# Editing a nanobody against a polyphosphate phosphotransferase

The target is ADP/GDP-polyphosphate phosphotransferase from Saprospirales: MDNKFSDKELSLLSSSRGIEYLLMSSKPNFREVADQLIYEKQLIKLQAELIKAQNWVVEQEERVIVIVEGREFAGKGHAVRAFTDHLNPRSMRVVALQKPTPKERGQWYFKRYVQQLPERGEIAFFDRSWYNRAIVEPVNGFCTPDEYNRFMNEVNHFEEMLIGDGIRLLKFYLSISRDEQKRRIEAVRKNALRRWELTPVDLAALKLWDEYTRYKKAMFQRTNGKINPWIKIKADDMRQAHLTGIRRILKALPYK

The starting nanobody, numbered sequentially rather than by an antibody scheme: ELQLVESGGGLVQAGGSLTVSCAASGFTLSRFTMGWSRQAPGKERELVAMIKDDGSTKYADTVEGRFTISRDNAKNTLYLQMNSLKPEDTAMYYCVANFDPYGYGGFYDTLYWGQGTQVTVSG

This is the structural model for those sequences.
Amino acid sequence: MDNKFSDKELSLLSSSRGIEYLLMSSKPNFREVADQLIYEKQLIKLQAELIKAQNWVVEQEERVIVIVEGREFAGKGHAVRAFTDHLNPRSMRVVALQKPTPKERGQWYFKRYVQQLPERGEIAFFDRSWYNRAIVEPVNGFCTPDEYNRFMNEVNHFEEMLIGDGIRLLKFYLSISRDEQKRRIEAVRKNALRRWELTPVDLAALKLWDEYTRYKKAMFQRTNGKINPWIKIKADDMRQAHLTGIRRILKALPYK
Amino acid sequence: ELQLVESGGGLVQAGGSLTVSCAASGFTLSRFTMGWSRQAPGKERELVAMIKDDGSTKYADTVEGRFTISRDNAKNTLYLQMNSLKPEDTAMYYCVANFDPYGYGGFYDTLYWGQGTQVTVSG
């Protein structure tokens, strides 16, 4: 091993957690294990701060929405898990709606999202959101052009009503490169356990990259306002995306 | 060192039942998505059952209703209960684990395979 390690890194590698990681491979990558251990230490520290922020939300009877959006394979679900792993589930919810049922297709588009809005003292984390109609639905033909146009004309008014009522709205967009999406798709296809989770939308995502980009640009252009901004996070490095996302949540909530 | 060791294979009559098991050493199974794959002579390896870290399960169409995957976290052991066995179930059965620190099939995932246990269904 020719890489130099700091005293802190050597201490982490020799810890019980470090030894556990090193024993997972017959040819361990000491640099990768050290980087993972540093990440985990940073993550748990930020997650401890999120617990304090949740307590503040409960005590002040705040209502908070955290939306996580991004391309297929951007890591939306994994980011939500990183945000929520240590939170009290009685004062938060994770909203991850499936595609609408035929009954839901006949309702006002926002109804199923309105039903998931936070109560006083609650944080609602949305793994995907009403922004499905901004990108994935029109790209894949799941809505009509008229439905898309109506959504795009109305979404700012919808969010302004929520914010005006005192709801704190955070909109995260996890941005990955085309090369990173390709690498993640290929890794999942090659994984004997994970390829069972691939959907037709997942499989089409890479070849539809330019169409997704066109709708993404339109979404940002029309919905990234002063009152309801997007928080764009580079997510080619998922570890850094999680840490950045938590820091931005903590910055937005005056819990100290 | 991480090891997965299968056992419980053998010869069984068509219509019979058999349980194969996979003992893990060097890591905690509850942190991983686990599965059973099989390989018949001259065929590609195919996944037949999966259990996620949250306990949810999935099965190949060819075994659904007949096979049950389960995990005993106290014994650090994965099981496959195989009922109503058919000659076409004859294969080498492999335990497989996926370590995914991101819970999403990230780029540092490693599949850990056992050596396999032979199941032969006669008649």

All structures and outcomes here are predicted; none is measured.

## Step 1

Leucine in place of the binder's Phe99, alanine in place of Tyr108, tyrosine in place of Leu111 and aspartate in place of Tyr112, versus the start: predicted far worse. Phe99 and Tyr112 had rested against target Met24, and Leu111 against target Asn191, Ala192 and Leu193. The variant cannot be placed reliably, so the cause is unclear. The start remains the incumbent, the best design so far.

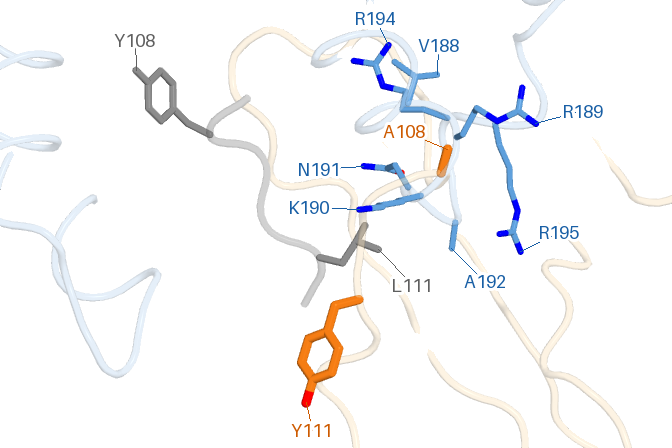
Ala108 and Tyr111 are overlaid on the earlier pose near target Asn191 and Ala192, with old side chains gray, new ones orange and target residues blue. These views use one predicted model apiece and draw its polar contacts as dashes; the description keeps to bonds found in a majority of the models.

## Step 2

After putting phenylalanine in place of Tyr59, leucine in place of Phe99, lysine in place of Tyr104 and aspartate in place of Gly105, predicted affinity is lower. Only Phe99 had a substantial contact, with target Met24. No dependable pose emerges to explain the loss, and the edits are dropped.

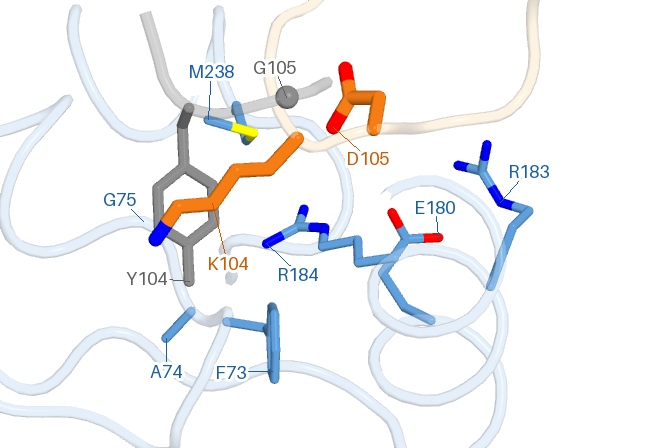
Lys104 and Asp105 are overlaid on the earlier pose near target Glu180, Arg183 and Arg184.

## Step 3

Owing to arginine in place of Gly105, in the binder's CDR3 loop, the modelled complex strengthens. Neither residue touches the target consistently, so contacts do not explain the gain. Arg105 is carried forward.

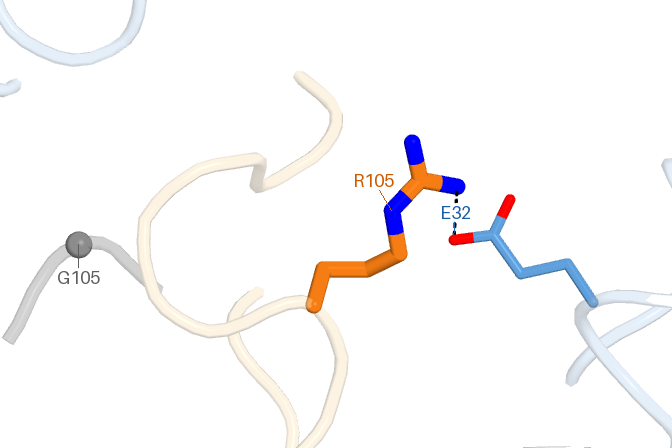
Arginine in place of Gly105 is shown with target Glu32.

## Step 4

Arginine in place of Phe99, glycine in place of Phe107, aspartate in place of Tyr108 and glutamate in place of Asp109, versus the incumbent: predicted worse. The pose shifts. Position 107 gives up a broad patch including target Phe73 and His78, position 108 its hydrogen bond to target Glu180, and position 109 its salt bridge to target Arg194. New hydrogen bonds to target Asn191 apparently fail to compensate, and the incumbent stays.

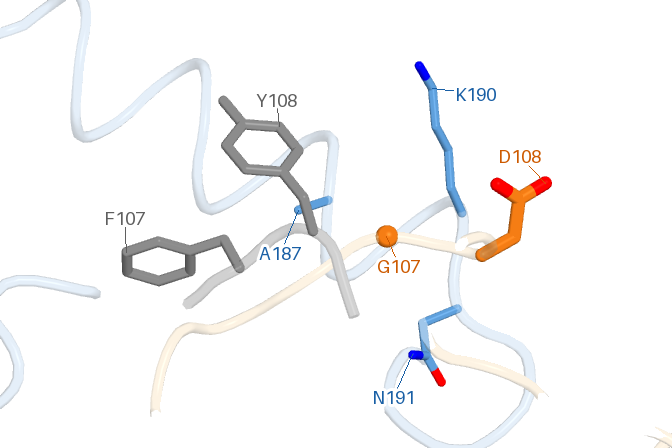
Gly107 and Asp108 appear with target Ala187, Lys190 and Asn191.

## Step 5

After putting serine in place of Gly35, leucine in place of Gly103, aspartate in place of Arg105 and tyrosine in place of Phe107, predicted affinity is far lower. The glycines had grazed target Leu193 and Gln36, so crowding is possible, but the new pose is too uncertain to tell. None is kept.

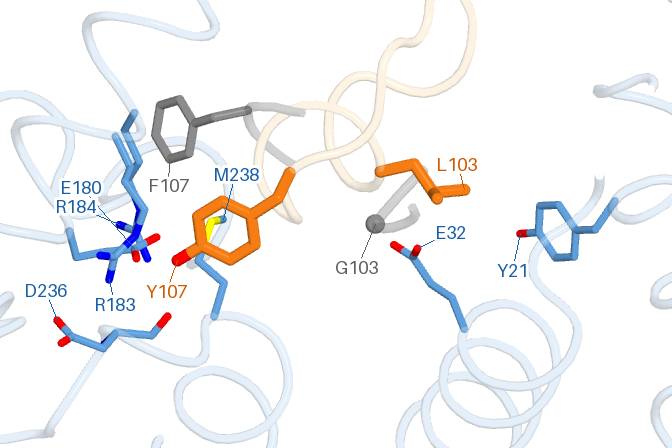
Tyr107 and Leu103 are overlaid on the earlier pose with target Tyr21, Glu32, Glu180 and Arg184.

## Step 6

Owing to aspartate in place of Asn98, threonine in place of Tyr104, valine in place of Tyr108 and asparagine in place of Leu111, the modelled complex strengthens greatly. In a shifted pose, binder Phe107 leaves target Phe73, Gly75 and His78 for Tyr21, Glu32 and Val33. Val108 meets target Met24, Asp98 retains a hydrogen bond to target Asn191, and Asn111 bonds to that residue and the neighboring Ala192 backbone. Thr104 makes only glancing contact. All four are kept, their separate contributions unknown.

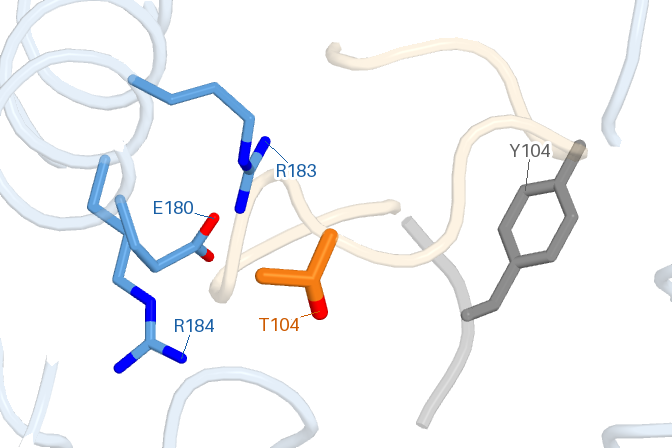
Threonine in place of Tyr104 is shown with target Glu180, Arg183 and Arg184.

## Step 7

Glycine in place of Phe107, versus the incumbent: predicted far worse, with no trustworthy pose. The ring had covered target Tyr21, Glu32, Val33 and Gln36. Glycine removes that packing surface and probably loosens CDR3, so Phe107 stays.

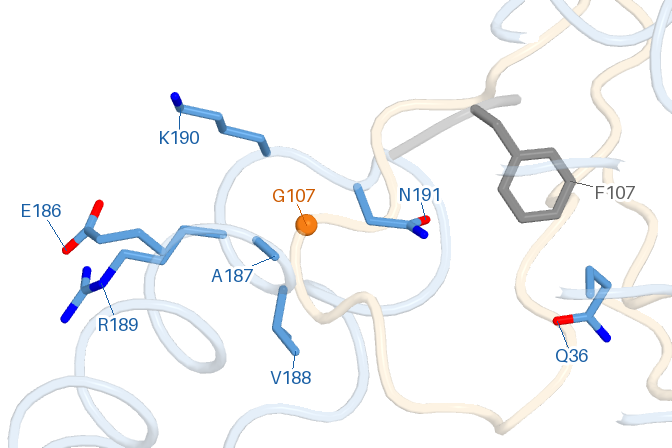
Gly107 is overlaid on the earlier pose with target Gln36 and Glu186 through Asn191.

## Step 8

After putting isoleucine in place of Leu29, in CDR1, predicted affinity is lower. Neither side chain holds a target contact. Branching nearer the backbone may disturb the loop's own packing, and leucine is retained.

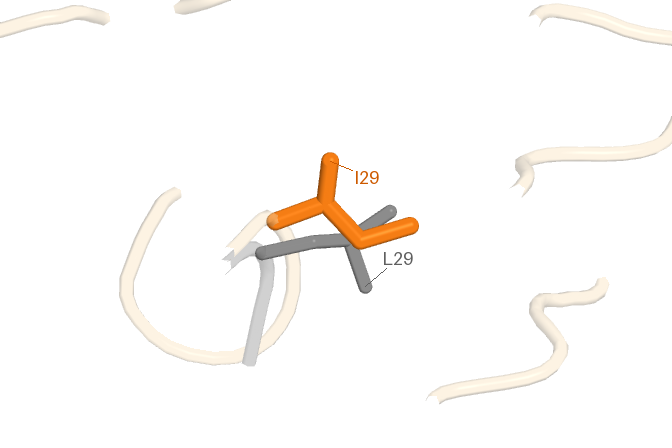
Isoleucine in place of Leu29 is shown with no target residue close enough to draw.

## Step 9

Owing to aspartate in place of Asn111, the modelled complex weakens greatly. The hydrogen bonds to target Asn191 and the Ala192 backbone disappear, and the pose moves. Aspartate has a similar shape but lacks the amide donor, and its charge is probably costly to bury against this loop. The edit is dropped.

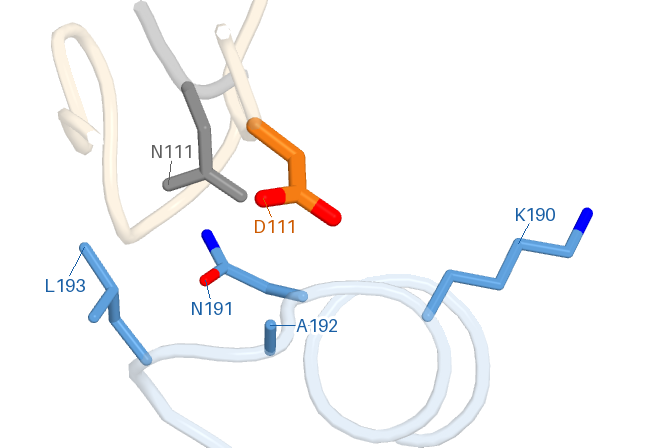
Aspartate in place of Asn111 is shown with target Lys190 through Leu193.

## Step 10

Aspartate in place of Val108, versus the incumbent: predicted far worse. Contact with target Met24 vanishes, plausibly because a carboxylate suits that nonpolar side chain poorly. Binder Asp109 also loses its backbone hydrogen bond to Met24, and Phe107 parts from target Tyr21 and Gln36. Valine stays.

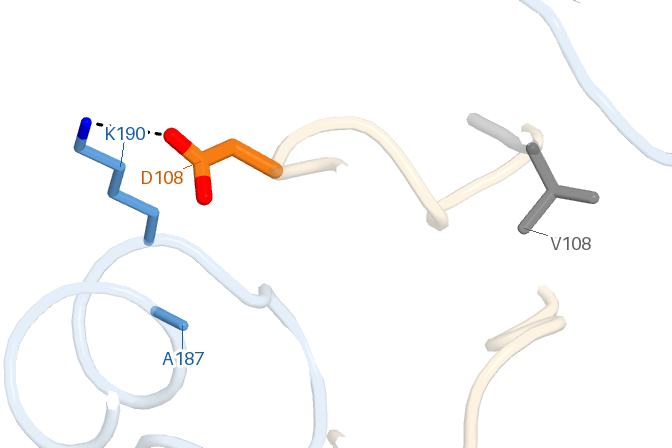
Aspartate in place of Val108 is shown with target Ala187 and Lys190.

## Step 11

After putting serine in place of Gly35, predicted affinity is lower. Both merely brush target Leu193, but binder Asp98 loses its packing there, while Phe99 and Asp109 lose contacts with target Met24. Even a small side chain here may displace CDR3, and glycine is retained.

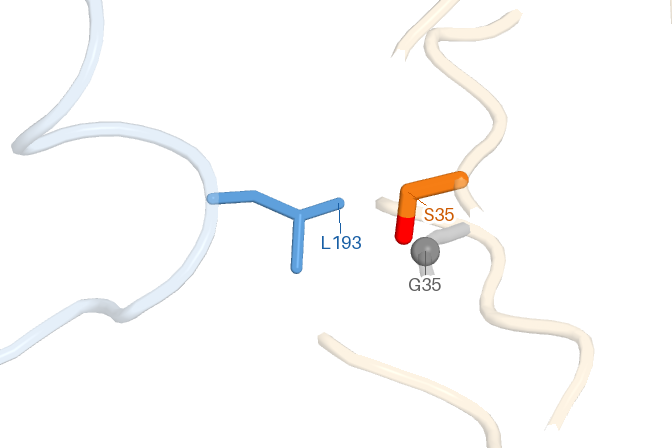
Serine in place of Gly35 is shown with target Leu193.

## Step 12

Owing to histidine in place of Arg31, leucine in place of Tyr59, tyrosine in place of Phe107 and leucine in place of Asn111, the modelled complex strengthens. Arg31 had sat near the like charge of target Arg17, whereas His31 bonds through its backbone to target Arg81. Tyr107 occupies a different patch, hydrogen bonding to target Glu180 and lying against Arg183. Binder Arg105 and Val108 take over target Glu32, the arginine through a salt bridge.

Leu111 trades hydrogen bonds for packing along target Asn191 to Leu193, and Leu59, like its predecessor, only skims target Trp196. All four are carried forward, with the credit undivided.

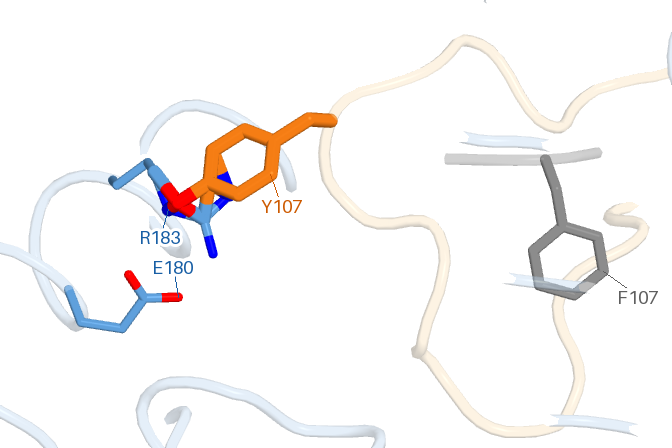
Tyrosine in place of Phe107 is shown with target Glu180 and Arg183.

## Step 13

Asparagine in place of Tyr102, versus the incumbent: predicted far worse. Tyrosine nestles among target Leu43, Arg81, Ala82 and Asp85 while hydrogen bonding to Gln47 and Asp85. Asparagine instead bonds to target Gln36 and touches Tyr39. It seems too short to supply both the packing and the polar reach, so Tyr102 stays.

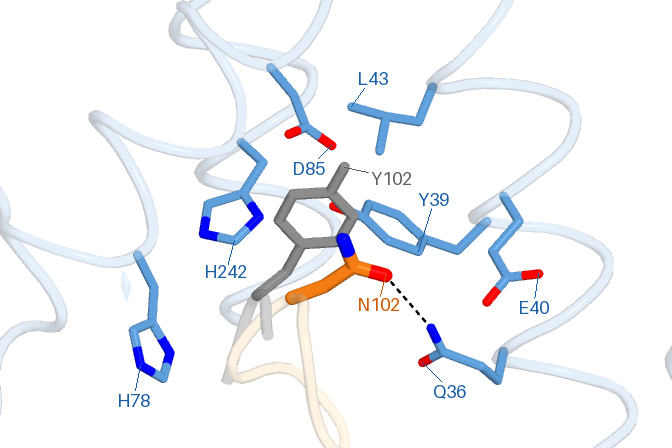
Asparagine in place of Tyr102 is shown with target Gln36, Tyr39, Leu43 and Asp85.

## Step 14

After putting tyrosine in place of Leu59, arginine in place of Phe99, leucine in place of Pro101 and tyrosine in place of Thr104, predicted affinity is far lower. Thr104 had hydrogen bonded to target Gln36 and Arg239 and fitted against Tyr39 and Met238. Tyrosine, perhaps too bulky there, hardly engages. Arg99 still reaches target Met24, but position 101 loses target Arg81 and binder Arg105 loses its salt bridge. The incumbent stands.

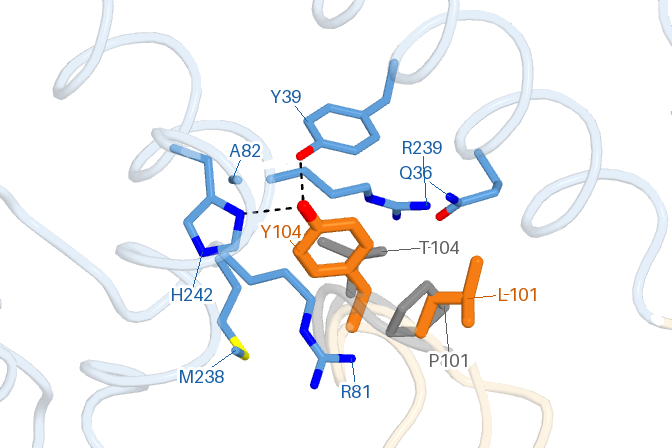
Tyr104 and Leu101 appear with target Gln36, Tyr39, Arg81 and Arg239.

## Step 15

Owing to tyrosine in place of Thr104, glycine in place of Arg105, phenylalanine in place of Tyr107 and tyrosine in place of Val108, the modelled complex weakens greatly. These reversions to the starting residues shift the pose. The rings find packing, Tyr104 around target Phe73 and the others around target Tyr21. That apparently cannot replace the former polar links to target Gln36, Arg239, Glu32 and Glu180, and none is kept.

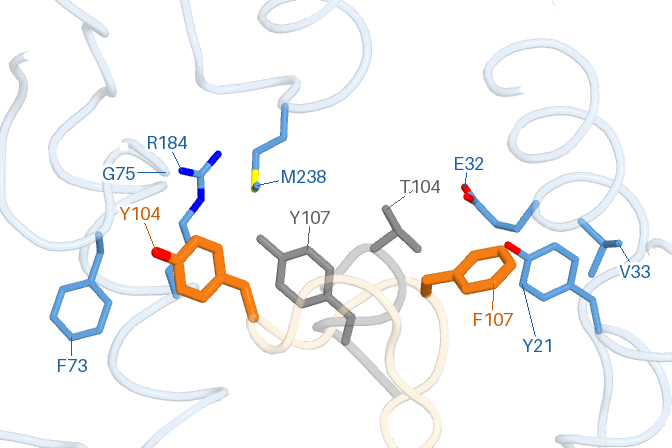
Tyr104 and Phe107 appear with target Tyr21, Glu32, Phe73 and Met238.

## Step 16

Valine in place of Phe99, histidine in place of both Tyr102 and Arg105, and tryptophan in place of Thr110, versus the incumbent: predicted far worse. His102 keeps only target Arg81, and His105 reduces the salt bridge with target Glu32 to a hydrogen bond. Binder Tyr107 also releases target Glu180 and Arg183. Packing by Val99 on target Met24 and Trp110 on target Tyr21 seems insufficient to offset this, and the incumbent stays.

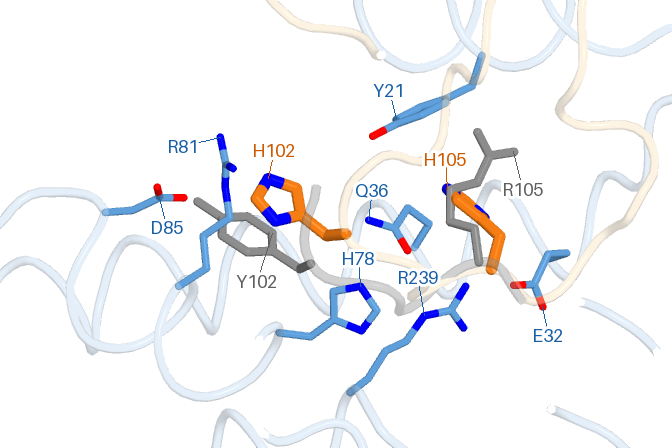
His102 and His105 appear with target Glu32, Gln36, Arg81 and Asp85.

## What the target wants

The best design, built through steps 3, 6 and 12, has a confidently modelled interface and is predicted to bind far better than the start: ELQLVESGGGLVQAGGSLTVSCAASGFTLSHFTMGWSRQAPGKERELVAMIKDDGSTKLADTVEGRFTISRDNAKNTLYLQMNSLKPEDTAMYYCVADFDPYGTRGYVDTLYWGQGTQVTVSG

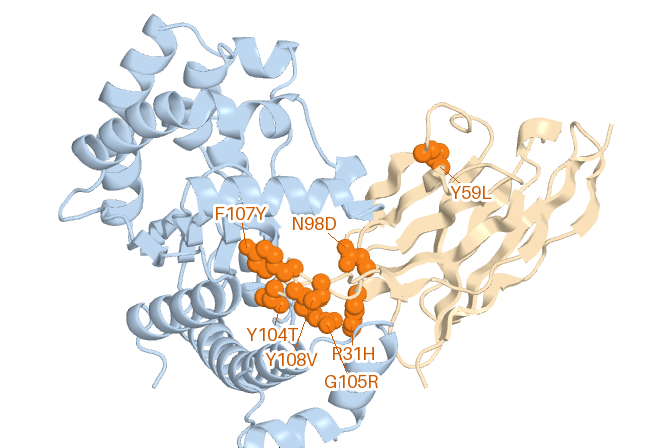
The whole final complex shows the target in pale blue, the binder in pale orange and side chains differing from the start as orange spheres.

The predictions favor a CDR3 that combines packing with well-placed polar groups. Single edits give the clearest support to tyrosine at 102, beside target Gln47 and Asp85, and, in an earlier pose, to an aromatic ring at 107 and nonpolar valine at 108. Arginine at 105 helps on its own and ultimately pairs with target Glu32. Compact, polar Thr104, Pro101 and Asp98, which joins Asp100 in pairing with target Arg194, have support only from grouped edits and contacts.

Around these, the models favor nonpolar cover: binder Leu47 and Met50 on target Leu193 and Trp196, Phe99 and Tyr112 on target Met24, and neutral leucine or asparagine at 111 against the target's Asn191 loop. They disfavor aspartate at binder positions 108 and 111, removing the rings at 102 or 107, and even the modest exchanges to serine at 35 or isoleucine at 29.